# A minibinder against the Kushneria ATP synthase epsilon chain

## The covered surface

The binder covered a face of strands and loops on the ATP synthase epsilon chain from Kushneria, along with part of a neighbouring helix. On this surface, hydrophobic side chains lay among several acidic ones. The 86-residue binder met it mainly with helices 2 and 3.

Target sequence: MATMQCNIVSAERNIFAGEVERVVAISVLGELGILRGHEPTLTELKPGPVRIIHDGGEEEIYFVSGGFLEVQPNMVIVLADSADRARDLDAAEAEKARDEARSALQGKNSEMDYQQALAEIEAATARLRTLSQLRNRRGNS

Starting binder sequence: SLMEKIIEEGKEIVEDVEEAVEQAEEMAETDAEFTREKARYGFRKAIRLHRYLRKNAGDNEEGKELMAKLREFLIEIAKLIYENPD

The predicted pose of the binder on its target:
Amino acid sequence: MATMQCNIVSAERNIFAGEVERVVAISVLGELGILRGHEPTLTELKPGPVRIIHDGGEEEIYFVSGGFLEVQPNMVIVLADSADRARDLDAAEAEKARDEARSALQGKNSEMDYQQALAEIEAATARLRTLSQLRNRRGNS
Amino acid sequence: SLMEKIIEEGKEIVEDVEEAVEQAEEMAETDAEFTREKARYGFRKAIRLHRYLRKNAGDNEEGKELMAKLREFLIEIAKLIYENPD
């Protein structure tokens, strides 16, 4: 099967590097499935899961808090504000982050800071949704 | 106008991002931790401003120019982070 190089880079570290068959991510314009040979694209990502499908069908899931997807014919790079392996997500921490972002929303002085607080709420909510989906999948296996 | 205020604030932040990129690039071969910290700062600022501009100035020509510049900076910054892993 044809593969391509994939990197998932957060502001803090390069969390994934390897050959992959397919990457599925949720852009602000809709869901994208990336295969080797995809035309060059740069698009913004919504907070949510990035699915890495390896040759042979094994799947890894990463949560990204938003960012960009850069696509070239032989590689794909996820540029994320933050990224974690989905299996490492902590529901209690995600709920706490959501509540803190909601509280911080009321004190914002600028429209940009307000929009950032709204984005943090969206990211925390998406993280909780991703955790719920993963638990349902594990419970069904 | 509101749009003029959005664009002016955006230009100020783009200058902050540009400065962070320059500082990170200047120290890239000398101080990896400083480089990562400046790259991280610039990366977060660029992503957040791009999101803001897309929502509030996405159809404005100056907003589009700022977003294009931010995308160039994001790619440049990602190279610094990617090539200098923890």

All complexes described here were modelled, and the binding outcomes were predicted from those models rather than measured. Each mutant was made from, and compared with, the best design at that point, called the baseline. Residues belong to the binder unless identified as the target's.

## Helix 2 against the target helix

A quick pass on Y52->Q predicted that it hurt binding badly. In helix 2, Y52 had rested against target E111, M112 and Q115, whereas the glutamine mutant could not be placed reliably on the target. The broad aromatic ring probably supplied packing that a smaller, flexible amide could not replace. Y52 stayed.

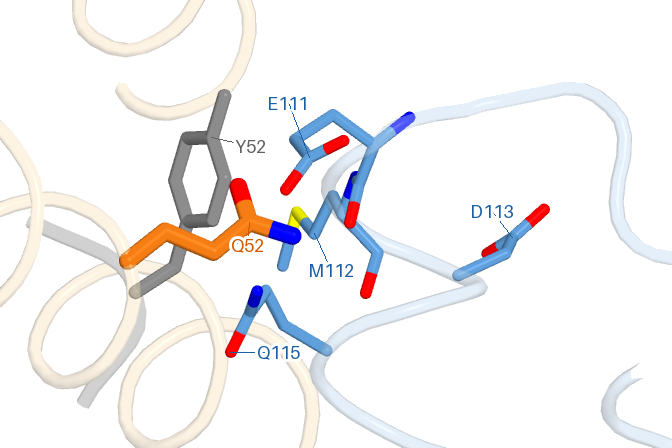
Y52->Q laid onto the earlier design's pose, with the old side chain in gray, the new one in orange, and target E111, M112, D113 and Q115 in blue. Throughout, dashed lines are the polar contacts of just the one model drawn; the discussion ignores those that don't recur across predictions.

Swapped into the baseline, the L49->V change did not appreciably alter predicted binding. L49 in helix 2 had leaned on target M112, which the shorter valine only grazed. Elsewhere, I47 lost its contact with target F68, and R40 gained a hydrogen bond to the backbone of target E12. Leucine's extra reach seemed dispensable, but the change was not kept.

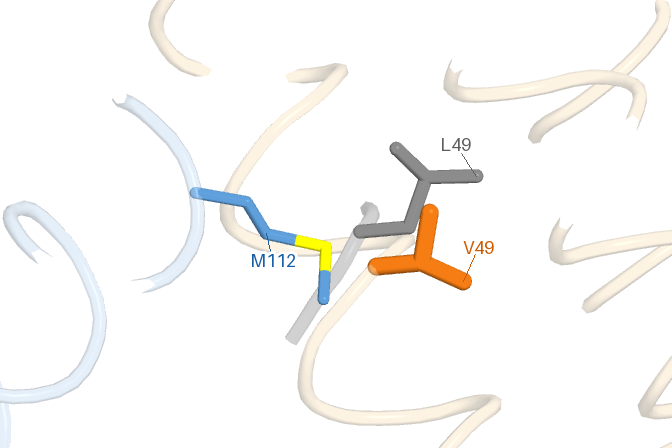
L49->V beside target M112.

The N56->H mutant showed essentially unchanged binding in the prediction. Asparagine and histidine each only brushed target Q115 from this helix 2 position, so the ring appeared to add no useful packing. The starting design remained the baseline.

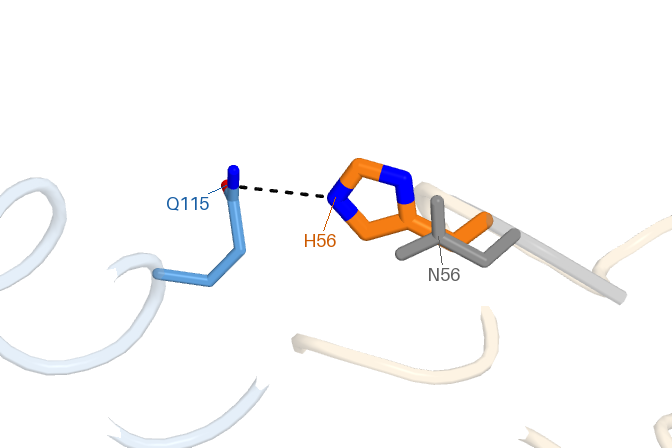
N56->H beside target Q115.

## The acidic side chains of the strand face

Together, R54->M and I75->E made predicted binding weaker. R54 in helix 2 had touched target V28 and formed a salt bridge with target E44, while I75 in helix 3 had lain against target E70. The mutant gave no trustworthy bound arrangement. Methionine could not preserve the salt bridge, and glutamate may have been repelled by target E70, but the two effects were not separated. Both changes were dropped.

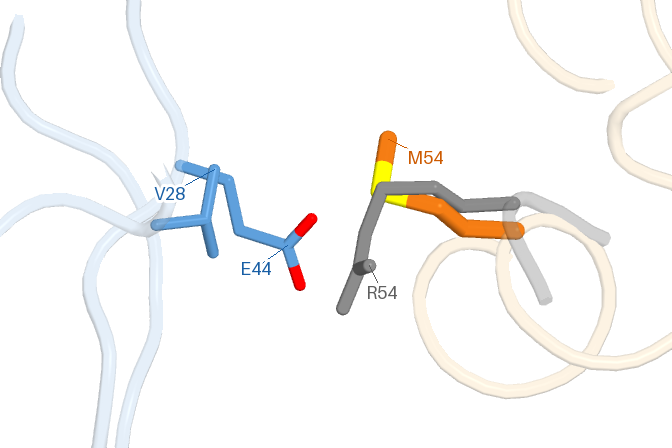
R54->M with target V28 and E44.

The paired R40->K and I75->R changes were neutral for modelled binding. In helix 2, K40 kept arginine's contacts with target A11 and E12 and added a salt bridge to the latter. R75 lay against target E70 as isoleucine had, without forming a salt bridge. Meanwhile, L49 came away from target M112 and I81 from target A11 and R13, which may have offset any gain from charge pairing. Neither change was kept.

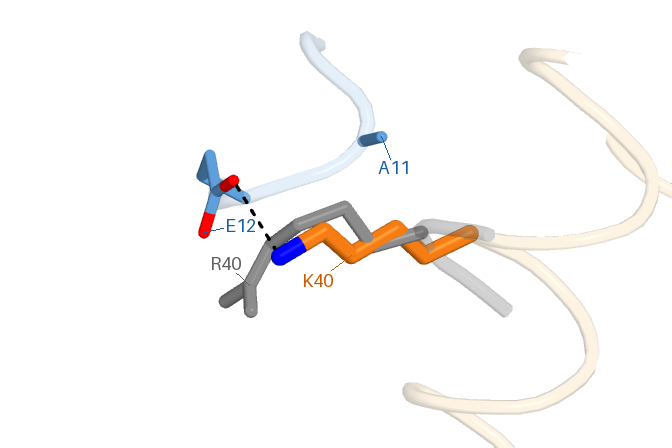
R40->K with target A11 and E12.

The binder was changed by D86->R, with no net effect on predicted binding. Neither side chain at this terminal loop position made lasting contact with the target, which probably explained why reversing the charge mattered so little. H50 gained a hydrogen bond to target E44, while I81 lost target R13 and Y82 lost target N14. The baseline stood.

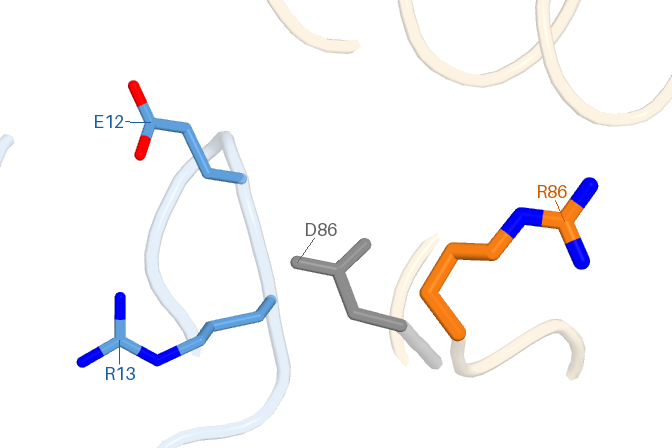
D86->R with target E12 and R13.

## The C-terminal ends of helices 2 and 3

On a quick pass, Y82->V seemed to help predicted binding. The tyrosine in helix 3 had contacted target V9 and N14, whereas valine settled against target N7 and I77. A78 also gained contact with target I77, and R40 formed a hydrogen bond to target N14, although I47 lost target D81 and I81 lost target A11 and R13. A compact hydrophobic side chain may have let the helix sit more comfortably on the strands. This mutant became the baseline.

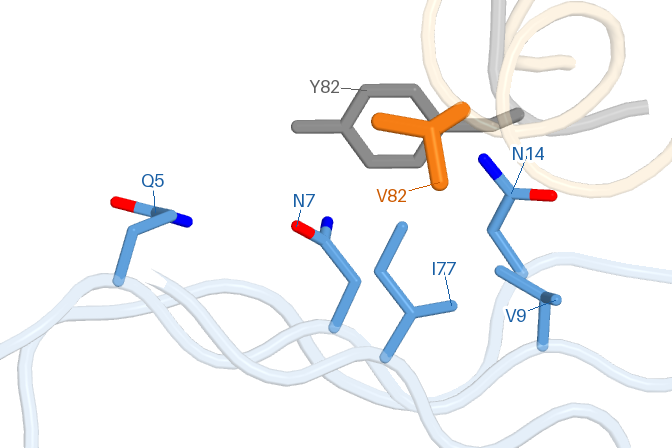
Y82->V with target Q5, N7, V9, N14 and I77.

Introduced into that baseline, N56->M and A78->G boosted computed binding. N56 had only skimmed target E111 and Q115, but the longer methionine packed against both. In helix 3, glycine gave up most of alanine's contact with target I77 and L79, and elsewhere I47 regained target D81. Greater reach at position 56 or extra room at position 78 could have been responsible, as neither change was made alone. Both were carried forward.

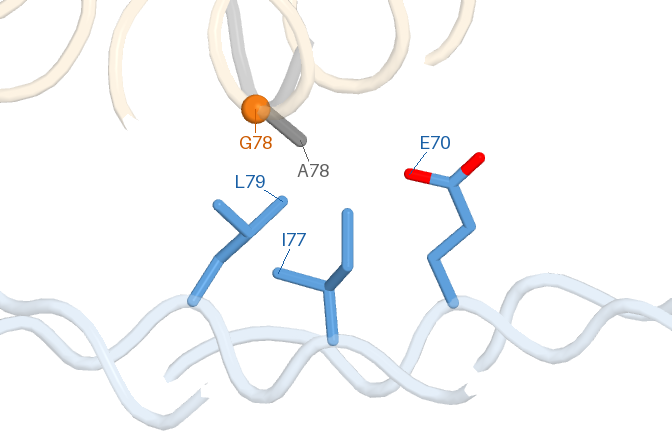
A78->G with target E70, I77 and L79.

The mutant carrying M56->A and I81->T showed much poorer predicted binding. Alanine lost methionine's hold on target E111 and Q115. In helix 3, threonine still met target V9, though with a smaller, more polar side chain than isoleucine. R40 also lost its contact with target R13 and its hydrogen bond to target N14, and F43 parted from target S10. Reduced nonpolar packing at either changed position could have contributed, and the pair was discarded.

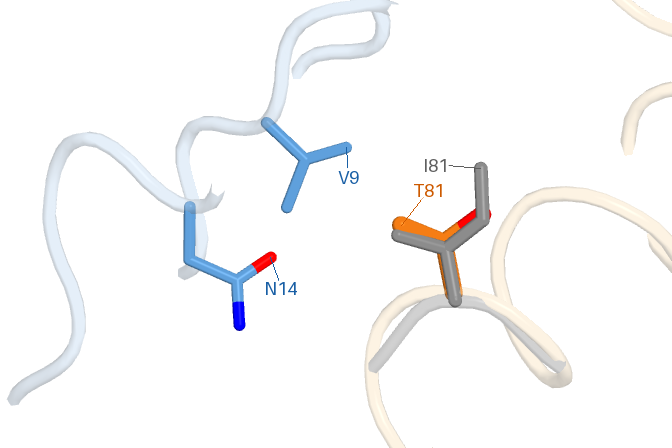
I81->T with target V9 and N14.

M56->K made predicted binding little different. Lysine gave up methionine's contact with target Q115 but stayed against target E111 and formed a salt bridge with it. This suggested that a long side chain could serve here through either packing or charge pairing. The baseline kept M56.

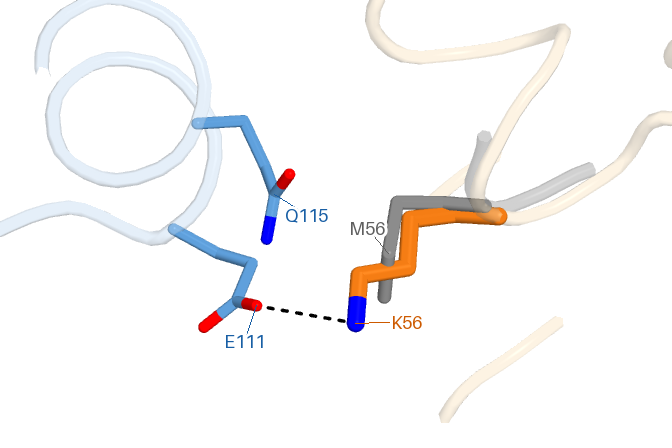
M56->K with target E111 and Q115.

The K55->M change was neutral for computed binding. K55 in helix 2 had made only glancing contact with target Q115 and E122, and methionine merely grazed target Q115. The position seemed too peripheral for its charge to matter much, and K55 stayed.

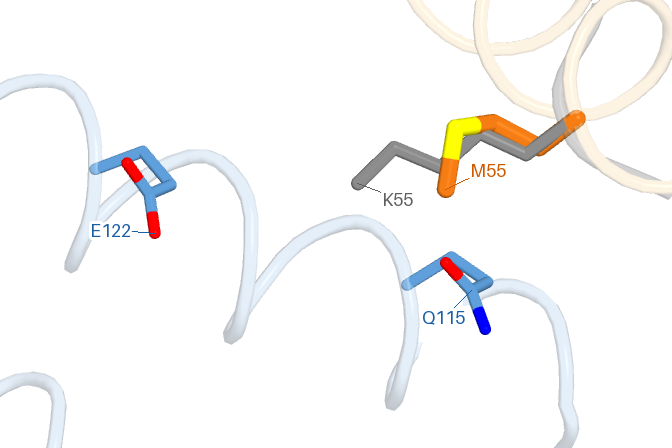
K55->M with target Q115 and E122.

## The middle of the strand face and its borders

The binder was changed by H50->M, and a large predicted impairment followed. Both side chains reached target F68 from helix 2. However, L74 shifted from target F68 to target L79, I47 lost target D81, and M56 lost target E111. Histidine's flat, polar ring may have seated the helix in a way that flexible methionine could not, especially as it hydrogen-bonded to target E44 in some other models. H50 was retained.

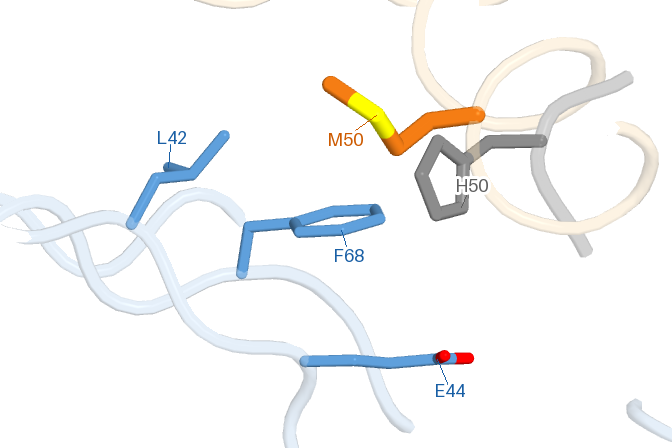
H50->M with target L42, E44 and F68.

A quick pass on R51->S predicted a binding-neutral change. R51 in helix 2 had formed a salt bridge with target D81, hydrogen-bonded to target Q116 and touched target A119, while serine only brushed target E44. F43 gained target V9 and H50 bonded to target E44, but I47 lost target F68 and R44 lost its hydrogen bond to the backbone of target A11. The contacts did not clearly explain why removing arginine cost so little. The baseline was unchanged.

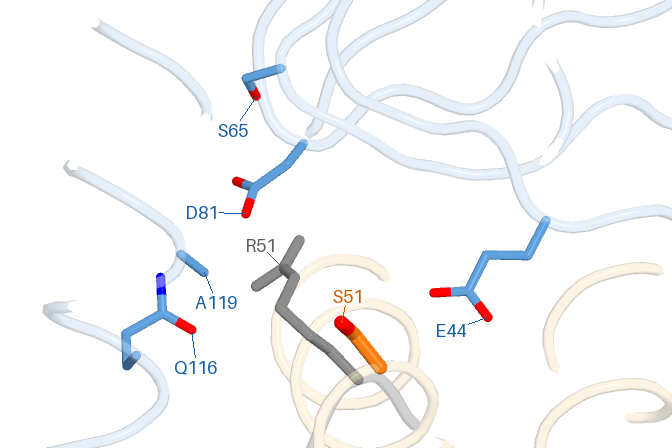
R51->S with target E44, S65, D81, Q116 and A119.

Swapped into the baseline, I75->H left expected binding about the same. Isoleucine had rested on target L42 and E70. Histidine lost the former but kept the latter and added a hydrogen bond to it, apparently an even trade of nonpolar for polar contact. I75 stayed.

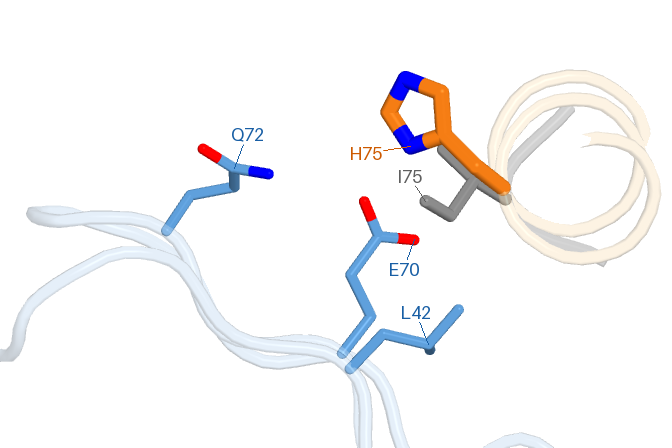
I75->H with target L42, E70 and Q72.

The F43->L mutant showed far better predicted binding. Phenylalanine in helix 2 had contacted target S10, A11, L79 and A80, of which leucine kept only target S10 and L79. R44 gained a salt bridge to target D81 and a hydrogen bond to its backbone, and R40 bonded to the backbone of target E12. In exchange, R44 lost its bond to the backbone of target A11, and R51 lost its salt bridge with target D81. The smaller hydrophobic side chain may have let the nearby arginines approach their partners more favorably. This mutant became the baseline.

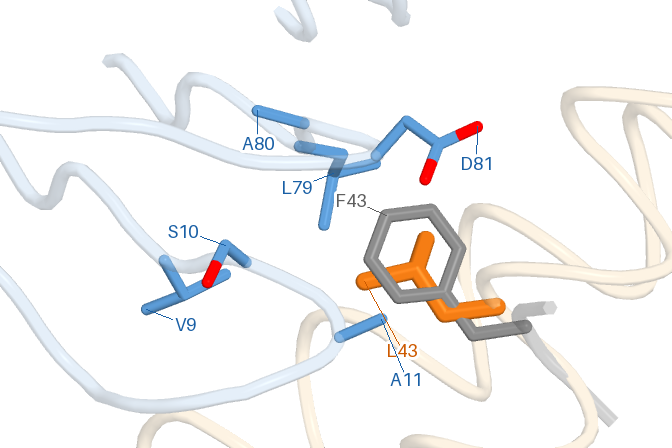
F43->L with target V9, S10, A11, L79, A80 and D81.

R48->W combined with I81->H made modelled binding weaker. R48 in helix 2 had touched target Q116 and formed a salt bridge with target D81. Tryptophan instead lay against target M112 and hydrogen-bonded to target Q116. H81 kept contact with target V9 but lacked the backbone hydrogen bond that had linked I81 to target N14.

Hydrogen bonds also disappeared from R40 to target N14, from R44 to the backbone of target D81, and from R51 to target Q116. A new salt bridge from R51 to target E122, plus contacts from L74 to target L79 and V82 to target M75, apparently did not compensate. Neither change could be singled out, and both were dropped.

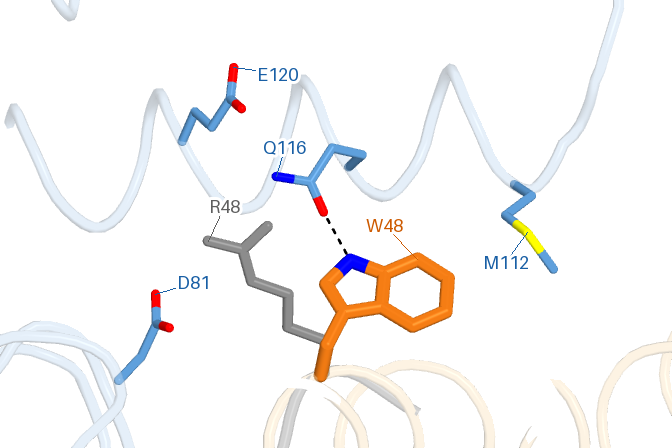
R48->W with target D81, M112, Q116 and E120.

## The interface as a whole

The best design of the series carried F43->L, N56->M, A78->G and Y82->V. Its predicted binding was far better than that of the starting design, and its interface was modelled with confidence.

Final binder sequence: SLMEKIIEEGKEIVEDVEEAVEQAEEMAETDAEFTREKARYGLRKAIRLHRYLRKMAGDNEEGKELMAKLREFLIEIGKLIVENPD

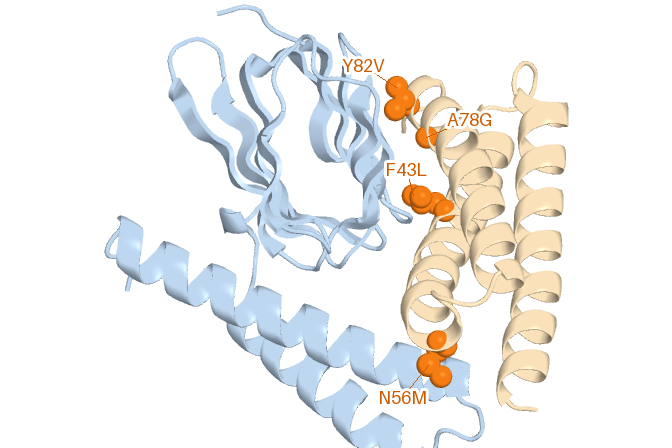
The final complex, with the target in pale blue, the binder in pale orange, and side chains that differ from the start as orange spheres.

The predictions favored an interface carried by helix 2, with aromatic Y52 against the target helix, H50 beside target F68 and E44, and leucine rather than phenylalanine at position 43. I47 and L74, which were never varied, added hydrophobic packing on target F68. Around them, R40, R44, R48 and R54 met the acidic target residues E12, D81 and E44. Position 56 appeared to suit a long side chain, methionine or lysine, that could reach target E111. On helix 3, the predictions favored compact V82 over tyrosine and accommodated G78, whose own contribution remained unresolved.

The clearest changes to avoid were glutamine at position 52 and methionine at position 50. Paired changes also argued, less directly, against removing the charge of R48 or R54, placing an acid at position 75, shortening M56 to alanine or making I81 polar. Positions 49, 51, 55 and 86 tolerated the replacements tried, as did position 75 with histidine or arginine, with little effect on predicted binding.